Tuning a nanobody against an Anabrus simplex lysophospholipase-like protein

A glutamine projects from a helix of the target and meets the nanobody's framework and all three binding loops, CDR1 to CDR3. That target is lysophospholipase-like protein 1 isoform X2 from Anabrus simplex. Every structure and binding change described here is a computational prediction, not a laboratory observation.

Target sequence: MAQRSHAWFNRPKVSLDAPEDLTTIDSMAQELSVLVNKEVEQGIPLNRIIVGGFSNGGTMALHLAYRYLPQLSGVFALSTFLNHNSSVYEALQMKTTQELPPLFMCHGDQDGLVSDEWASQTANTLQKLGVDVQFHIIKDADHELTKRELLQLMDWISEKLPPLGELST

Starting nanobody: QVQLVESGGGLVQPGGSLRLSCVASGFTLGDYPMNWFRQAPGKEREFVAGVFGGRSRKYYADSVKGRFTVSRDDAKNTVYLQMNSLKPEDTGVYYCKRFDESLNEYLWGQGTQVTVSS

Backbone model:
């Protein structure tokens, strides 16, 4: 029995040193940008939109936020990493002001698919490029979403997107 | 006190070469990304080149690829920009840049003028 899985983009190898497949990454980012821009056209400003994802979805969120939509309110990237020579890093080097979406990252320390060291290197690199990164290691977690990290994420989201009623005064 | 000081600019004929230096003080270069930008009169600053995470990762604007080389010397705490085959459109003030984590701001040098006569 053959099984097919959906992929956000093509990834030839799960490794820091593998090249990015920018053709498939950029194709997906353009599609996602259209969806976000439709919300903006309906009156939701970019600085009230957070994007994020898990695993390859988290990688896509990083590309979307830092290469396409830098005015987003924030981005979260869970159990993921960027390749060593990622185009996200190239784009960030071109910035002249530190007006970048803040980033929330979490990673399990028992992740057998994506090393938490790769996530740590990603977070550290983004921080040195000027991103406000909050990074958490989740003890005893594999390549999975945990309730512990989702509670931390919800707190972070509340901080970055406070209720609008208080802002009108 | 963290500072970046550029030098090595000047007047040069088209096709000539210059080597710019950016001397860092108050910190070591380490694994921090270091960038060169330039600004022509009446234009915004534009990215030229970067060296990142040590000497193994280098980035260039398309307009300078094959002509410019970025490098660093840890013993002198200095980043270099070797500029060959210079063109009039390379004229401008060249700045080096890094992110200052303690200030949460980009730190810029004062700049050095490069003029390529037509």
């Amino acid at each position: 029995m053959a099984q097919r899985s959906h992929a956000w983009f093509n990834r030839p190898k799960v490794s820091l040193d593998a090249p990015e497949d920018l053709t498939t990454i950029d194709s997906m980012a353009q599609e996602l940008s259209v969806l976000v821009n439709k919300e903006v056209e309906q009156g939701i400003p970019l600085n009230r939109i957070i994007v994020g994802g898990f695993s390859n979805g988290g990688t896509m969120a990083l590309h979307l936020a830092y290469r396409y939509l830098p005015q987003l309110s924030g981005v979260f990237a869970l159990s993921t990493f960027l390749n060593h020579n990622s185009s996200v890093y190239e784009a960030l080097q071109m910035k002249t002001t530190q007006e970048l979406p803040p980033l929330f990252m979490c990673h399990g320390d028992q992740d057998g698919l994506v090393s938490d060291e790769w996530a740590s290197q990603t977070a550290n690199t983004l921080q040195k490029l000027g991103v406000d990164v909050q990074f958490h290691i989740i003890k005893d977690a594999d390549h999975e979403l945990t309730k512990r990290e989702l509670l931390q994420l919800m707190d972070w989201i509340s901080e970055k997107l406070p209720p609008l009623g208080e802002l009108s005064t | 006190q963290v500072q970046l000081v550029e030098s090595g600019g000047g007047l040069v004929q088209p096709g000539g070469s210059l080597r710019l230096s950016c001397v860092a003080s108050g910190f070591t270069l380490g694994d921090y990304p270091m960038n060169w930008f330039r600004q022509a009169p009446g234009k915004e600053r534009e990215f030229v080149a970067g060296v990142f995470g040590g000497r193994s990762r280098k980035y260039y604007a398309d307009s300078v690829k094959g002509r410019f080389t970025v490098s660093r010397d840890d013993a002198k705490n200095t980043v270099y920009l070797q500029m060959n085959s210079l063109k009039p459109e390379d004229t401008g003030v060249y700045y080096c840049k890094r992110f200052d984590e303690s200030l949460n701001e980009y730190l810029w040098g004062q700049g050095t003028q490069v003029t390529v006569s037509s």

Numbering is sequential along each chain, with no antibody scheme, which makes the target's glutamine Gln93. Residues belong to the binder unless assigned to the target. Each variant is built on the template, the best design so far.

1. Tyr106 in CDR3 lies along the target loop from Lys95 to Gln98 and hydrogen-bonds to the backbone of target Leu129. Introduce p.Tyr106Asp and you get a steep decline in predicted binding. No reliable pose emerges; a short, charged side chain probably cannot replace the ring's broad surface. The template stays.

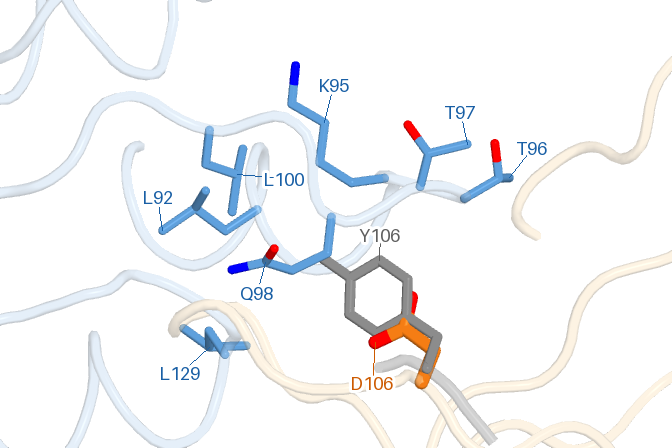
p.Tyr106Asp overlaid on the template's pose near target Lys95 to Gln98 and Leu129, with the old side chain gray, the new one orange and target residues blue. These views use one predicted model apiece and draw its polar contacts as dashes; the text counts only contacts that most of the models share.

2. The pair p.Pro33Ser and p.Val51Ile replaces a CDR1 proline resting on target Leu129 and a CDR2 valine grazing target Gln93. The computed consequence for complex formation is a large loss. The binder cannot be placed with confidence, so either mutation could be responsible, and both are dropped.

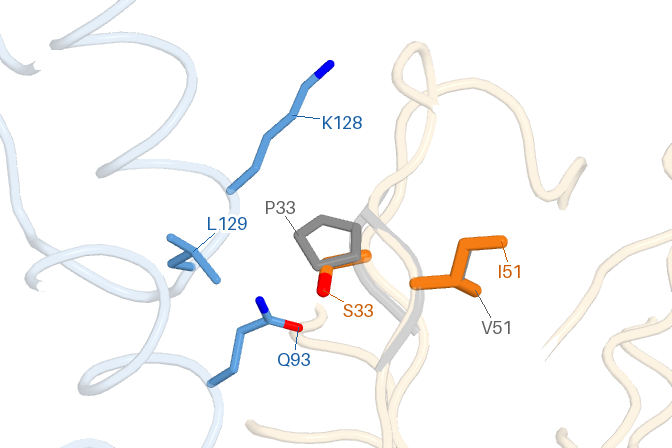
p.Pro33Ser and p.Val51Ile overlaid on the template's pose near target Gln93, Lys128 and Leu129.

3. Next, p.Ser56His changes a CDR2 residue with no lasting contact, while p.Tyr106Trp enlarges the ring against target Lys95 to Gln98. The predicted effect on binding is strongly unfavorable. There is no dependable pose, and neither is kept. Tryptophan may be too bulky, though its effect is not isolated.

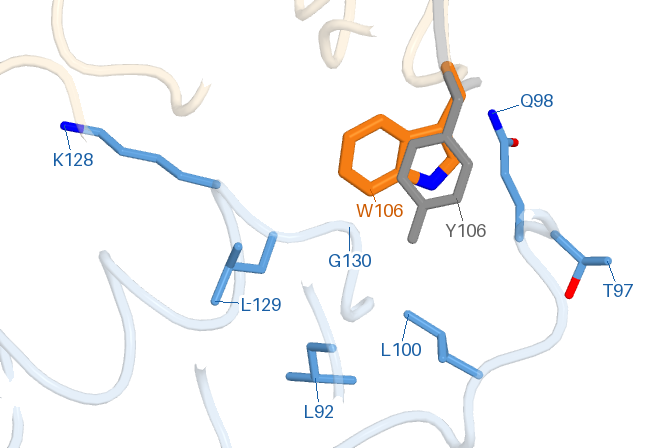
p.Tyr106Trp beside target Thr97, Gln98 and Leu129.

4. Asn104 in CDR3 only brushes target Gln98. Prediction places p.Asn104Arg above the template. Arg104 hydrogen-bonds to the backbone of target Gly130 and rests against target Asp132, while Arg57 and Tyr106 each give up a hydrogen bond. Longer reach and positive charge near an acid plausibly help. This variant becomes the template.

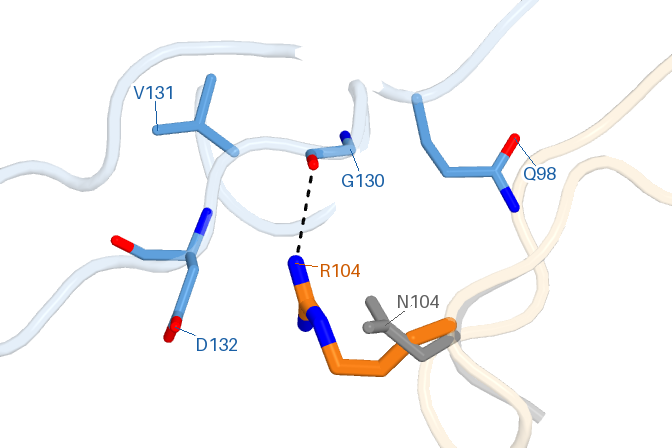
p.Asn104Arg beside target Gln98, Gly130 and Asp132.

5. In CDR2, Gly54 has no stable contact, while Arg57 lies against target His84 and Asn85 and bonds to that histidine's backbone. With p.Gly54Asp and p.Arg57Leu installed, the nanobody is expected to be a superior binder. Leu57 keeps the packing without the bond, and Asp54 skims target His84. These contacts do not explain the gain. Both mutations carry forward.

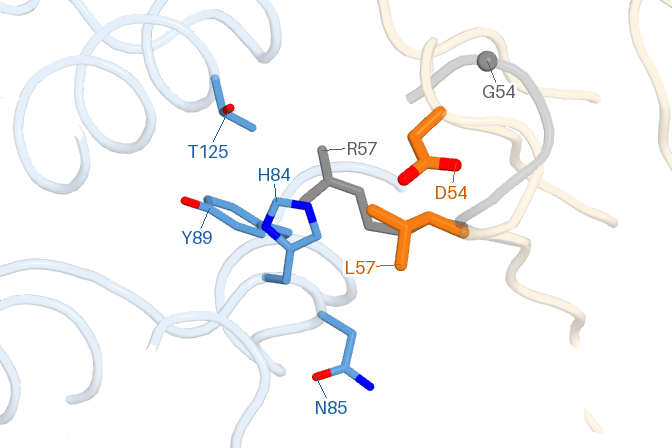
p.Gly54Asp and p.Arg57Leu near target His84, Asn85 and Tyr89.

6. Asn35 in CDR1 hydrogen-bonds to target Gln93, and Tyr106, still along its loop, now bonds to the backbone of target Thr97. Introduce p.Asn35Leu with p.Tyr106Gln and modelled binding falls sharply. No trustworthy pose results. Leucine's side chain cannot hydrogen-bond and glutamine has no ring, so both may contribute. The template stands.

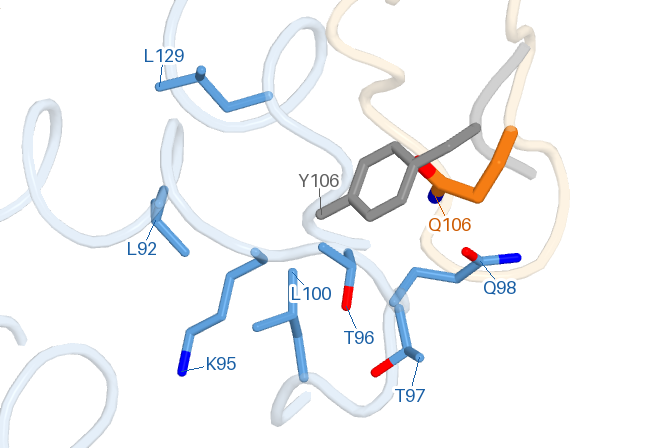
p.Tyr106Gln overlaid on the template's pose near target Lys95 to Gln98.

7. Here p.Asn35Glu alters the same partner of target Gln93, and p.Leu57Thr shortens the side chain against target His84 and Asn85. The predicted consequence is a heavy loss of binding. The pose is uncertain, but a longer, charged residue at 35 may fit poorly within the interface. Both are discarded.

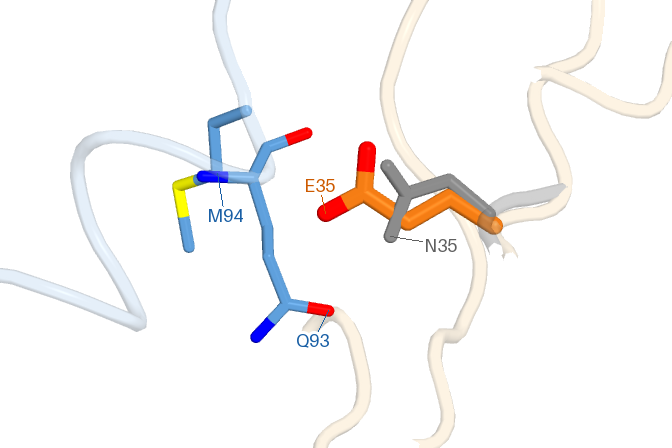
p.Asn35Glu overlaid on the template's pose near target Gln93 and Met94.

8. The mutations p.Asp54Ile and p.Tyr106Glu replace a glancing contact with target His84 and the ring along target Lys95 to Gln98. The computed verdict is strongly unfavorable, with no convincing pose. This echoes the earlier acid at 106, although Ile54 may share the blame. Neither is retained.

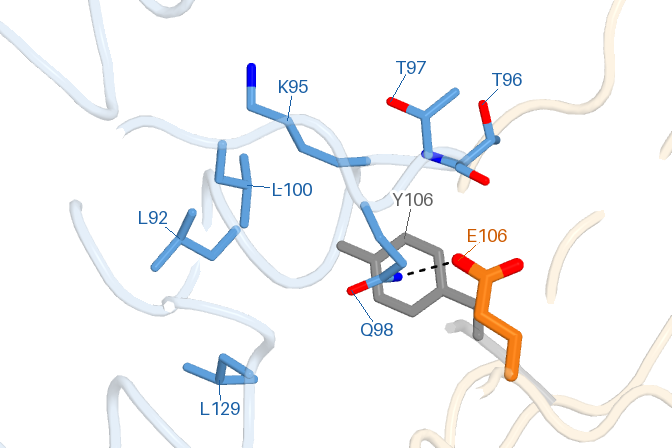
p.Tyr106Glu beside target Lys95 to Gln98 and Leu129.

9. Phe52 in CDR2 meets target Tyr89, Gln93, Thr125 and Leu129, while Glu101 in CDR3 grazes target Gln127 and Lys128. Modelling places p.Phe52Leu with p.Glu101Arg about level with the template, which stays. Leu52 holds only target Tyr89 and Gln93, and Arg101 just reaches target Gln127. A smaller hydrophobic residue seems tolerable at 52, unless the mutations offset each other.

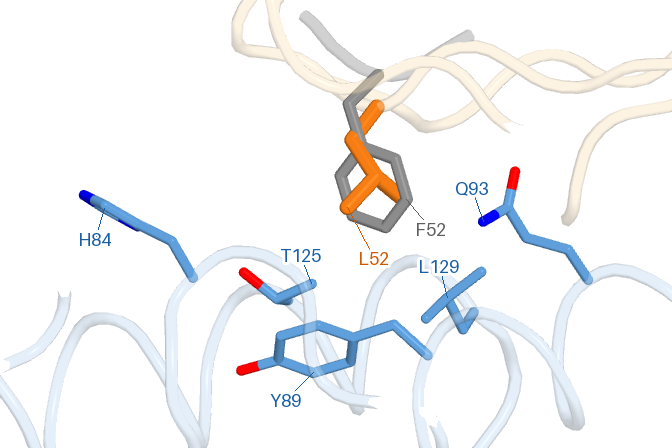
p.Phe52Leu among target Tyr89, Gln93, Thr125 and Leu129.

10. Leu57 rests on target His84 and Asn85, and Arg104 on target Asp132. With the reversions p.Leu57Arg and p.Arg104Asn installed, the binder is predicted to be roughly equivalent. Arg57 regains its bonds to target His84, and Asn104 bonds to target Gln98. Only Asp54 separates this variant from the start, which suggests it matters more than its faint contact implies. The template keeps Leu57 and Arg104.

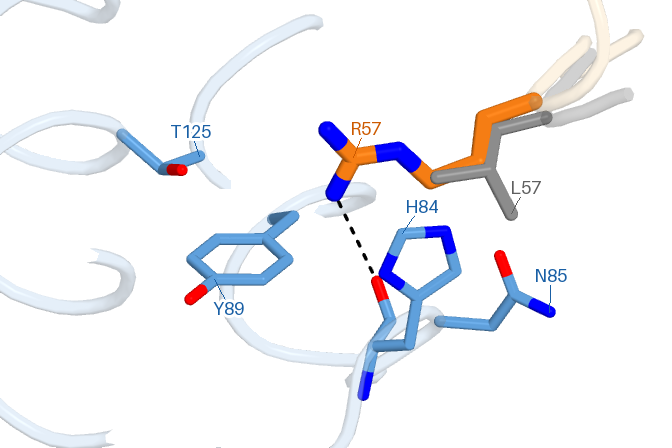
p.Leu57Arg beside target His84 and Asn85.

11. Val51 brushes target Gln93, while Tyr59 in CDR2 covers target Glu90 and Gln93. Introduce p.Val51Leu with p.Tyr59Gly and you get a large drop in predicted binding. Leu51 makes a backbone hydrogen bond with target Gln93, but Gly59 loses touch, and Asn35, Phe47 and Leu57 shed packing. Removing the ring probably leaves a gap, though Leu51 may also hurt. Both are dropped.

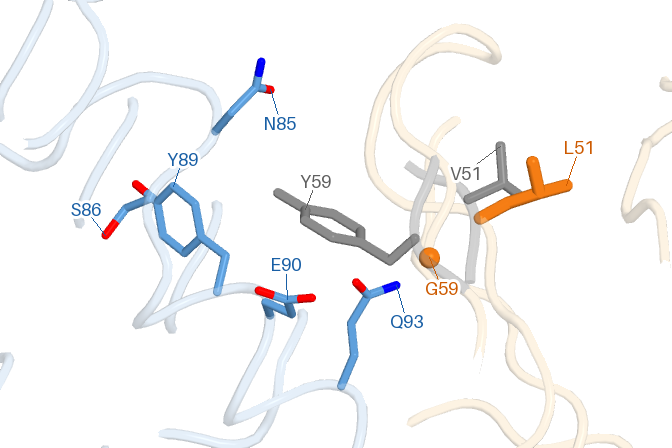
p.Val51Leu and p.Tyr59Gly near target Tyr89, Glu90 and Gln93.

12. Alone, p.Val51Tyr puts a ring where valine skims target Gln93. The modelled consequence for complex formation is a large loss. Tyr51 still hardly reaches that glutamine, while Pro33, Phe47 and Leu57 lose contacts. The extra bulk likely displaces neighboring parts of the binding surface. Val51 stays.

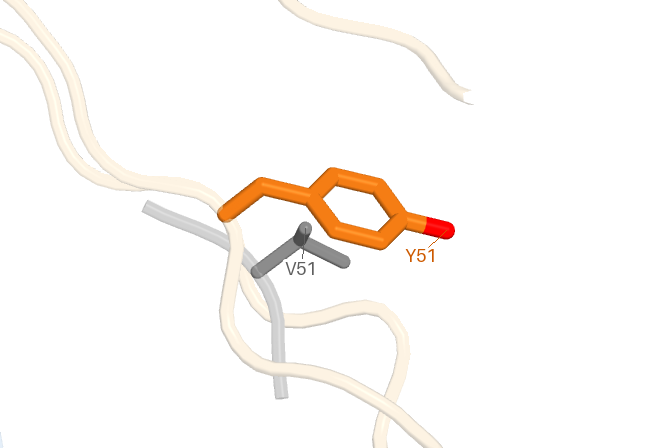
p.Val51Tyr, with no target residue near enough to draw.

13. Together, p.Phe52Gly and p.Tyr59His change two rings touching target Gln93, the first also meeting target Tyr89, Thr125 and Leu129, the second target Glu90. The predicted effect is unfavorable. Gly52 holds no contact, whereas His59 bonds to target Gln93 and the backbone of target Asn85. The new bonds may not repay the lost hydrophobic surface. The template is unchanged.

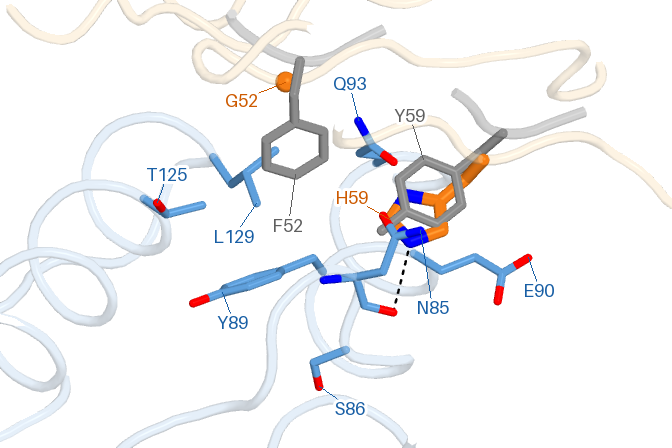
p.Phe52Gly and p.Tyr59His among target Asn85, Tyr89, Glu90 and Gln93.

14. Phe99 in CDR3 sits against target Lys128, Leu129 and Gly130, and Glu101 grazes target Gln127 and Lys128. Computation places p.Phe99Ile with p.Glu101Lys far below the template, without a reliable pose. Lost ring packing, or a positive charge near target Lys128, could be responsible, although the tolerated arginine at 101 makes charge less persuasive. Neither is kept.

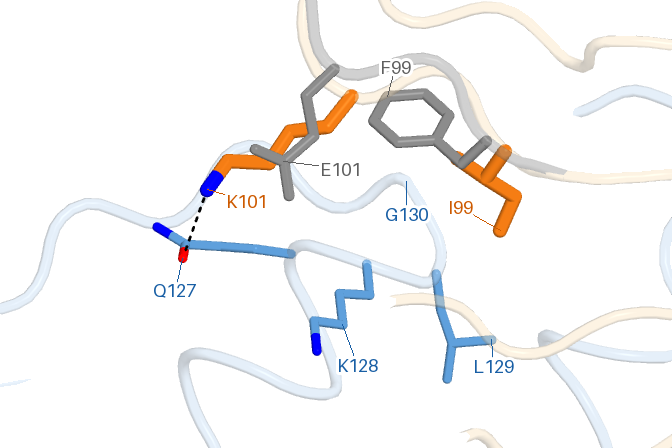
p.Phe99Ile and p.Glu101Lys beside target Gln127 to Gly130.

15. Gly50 in CDR2 scarcely meets target Gln93, and Tyr106 lines target Lys95 to Gln98. With p.Gly50Ser and p.Tyr106Glu installed, the binder is expected to be far inferior. Ser50 bonds to target Gln93 as Asn35 lets go, and Glu106 bonds to target Thr97 but loses the loop packing. Phe37 also leaves target Met94. The new bonds apparently cannot replace what is lost, and both mutations are rejected.

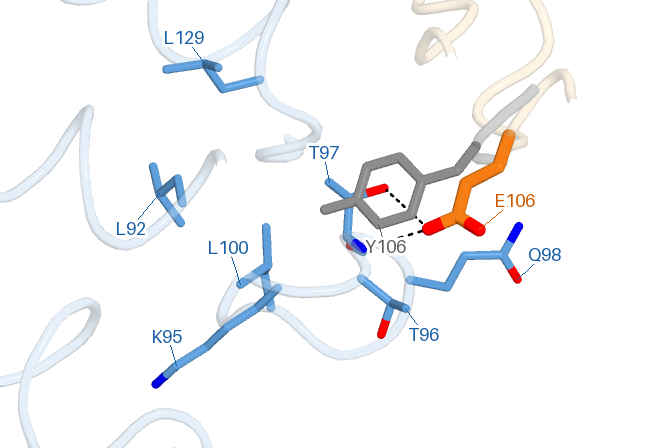
p.Tyr106Glu beside target Lys95, Thr96, Thr97 and Gln98.

16. Lys58 in CDR2 has no persistent contact, and Glu105 in CDR3 brushes target Gln98. Introduce p.Lys58Thr with p.Glu105Arg and you get an improvement in predicted binding. Neither new residue adds contacts, but Arg55 now rests on target His84 and hydrogen-bonds to its backbone and to target Thr125. The benefit may be indirect and cannot be assigned to either mutation. Both join the template.

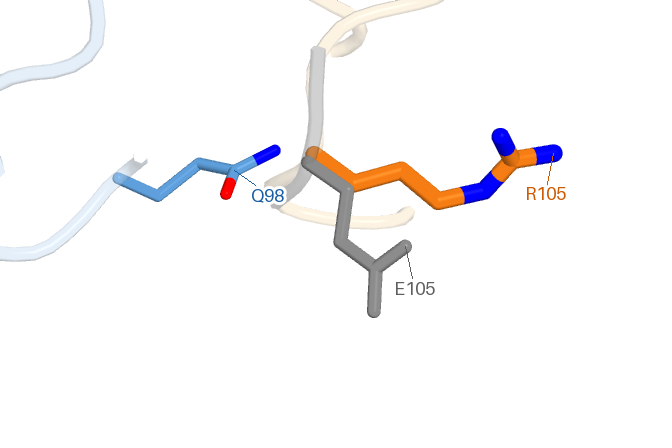
p.Glu105Arg beside target Gln98.

17. In CDR3, p.Leu103Arg changes a residue without a steady partner, and p.Tyr106Phe removes the hydroxyl from the tyrosine bonded to the backbone of target Thr97. The computed consequence is essentially no difference. Arg103 stays unengaged, and Phe106 keeps the loop packing without the bond, suggesting that the ring matters most. The template remains.

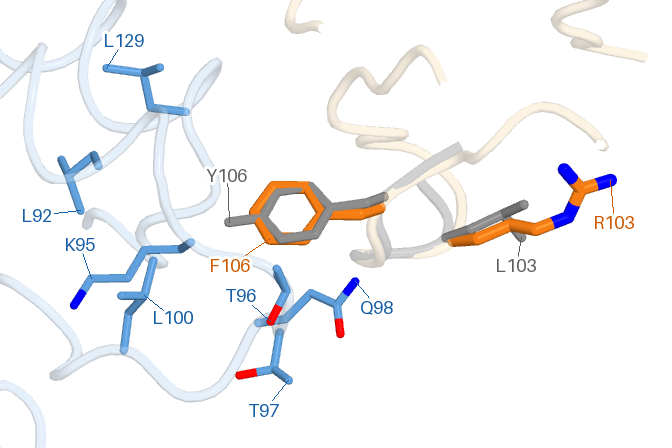
p.Leu103Arg and p.Tyr106Phe, shown with target Lys95 to Gln98.

18. On its own, p.Tyr106Gln swaps the ring along target Lys95 to Gln98 for a flexible amide. The predicted effect on binding is unfavorable. Gln106 merely skims the loop, supporting a need for flat packing surface. The steeper fall in variant 6 hints at an added cost from Leu35, though the templates differ. Tyr106 stays.

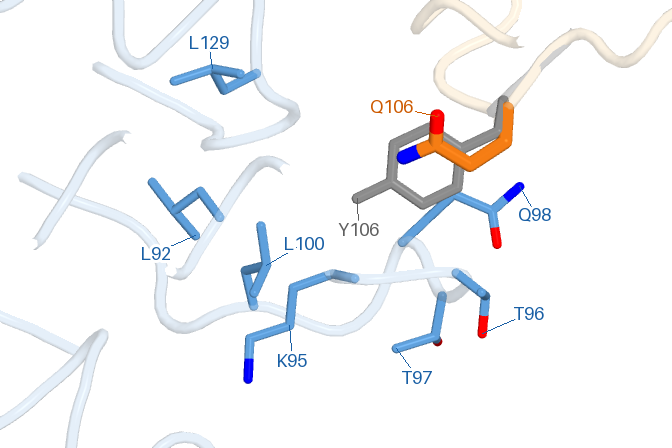
p.Tyr106Gln beside target Lys95 to Gln98 and Leu129.

The best design is variant 16, which carries p.Gly54Asp, p.Arg57Leu, p.Lys58Thr, p.Asn104Arg and p.Glu105Arg. It is predicted to bind far better than the start, with a confidently modelled interface.

Final nanobody: QVQLVESGGGLVQPGGSLRLSCVASGFTLGDYPMNWFRQAPGKEREFVAGVFGDRSLTYYADSVKGRFTVSRDDAKNTVYLQMNSLKPEDTGVYYCKRFDESLRRYLWGQGTQVTVSS

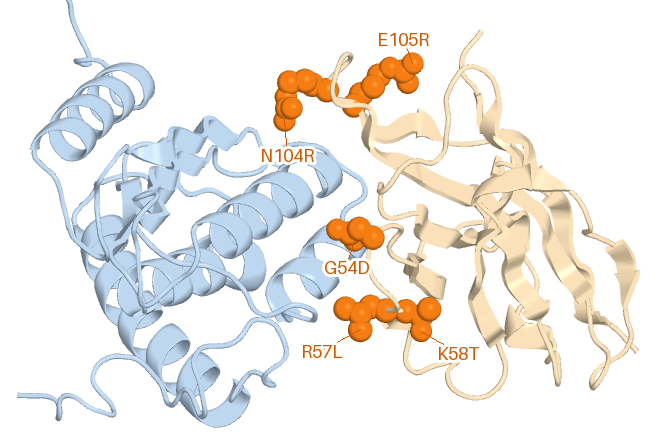
The whole final complex, with the target pale blue, the binder pale orange and side chains that differ from the start as orange spheres.

For this target, the predictions favor preserving the central contacts. Position 106 suits a tyrosine or phenylalanine ring along target Lys95 to Gln98. Around target Gln93, they favor a neutral amide at 35, tyrosine at 59, compact valine at 51 and a hydrophobic side chain at 52. Pro33 and Phe99 appear worth keeping against target Lys128 and Leu129. Except at 51 and 106, these preferences rest on paired mutations. Left untested are the Asp31 salt bridge to target Lys128, the Lys97 bonds to the target backbone, and the framework rings Phe37, Phe47 and Trp108.

Predicted gains come at the edges: Asp54 with Leu57 near target His84, Thr58 with Arg105, and Arg104 near target Asp132, though Leu57 and Arg104 can revert together at little cost. The predictions argue against acids, glutamine and probably tryptophan at 106, a bulky ring at 51, and trading broad ring packing for glycine or extra hydrogen bonds.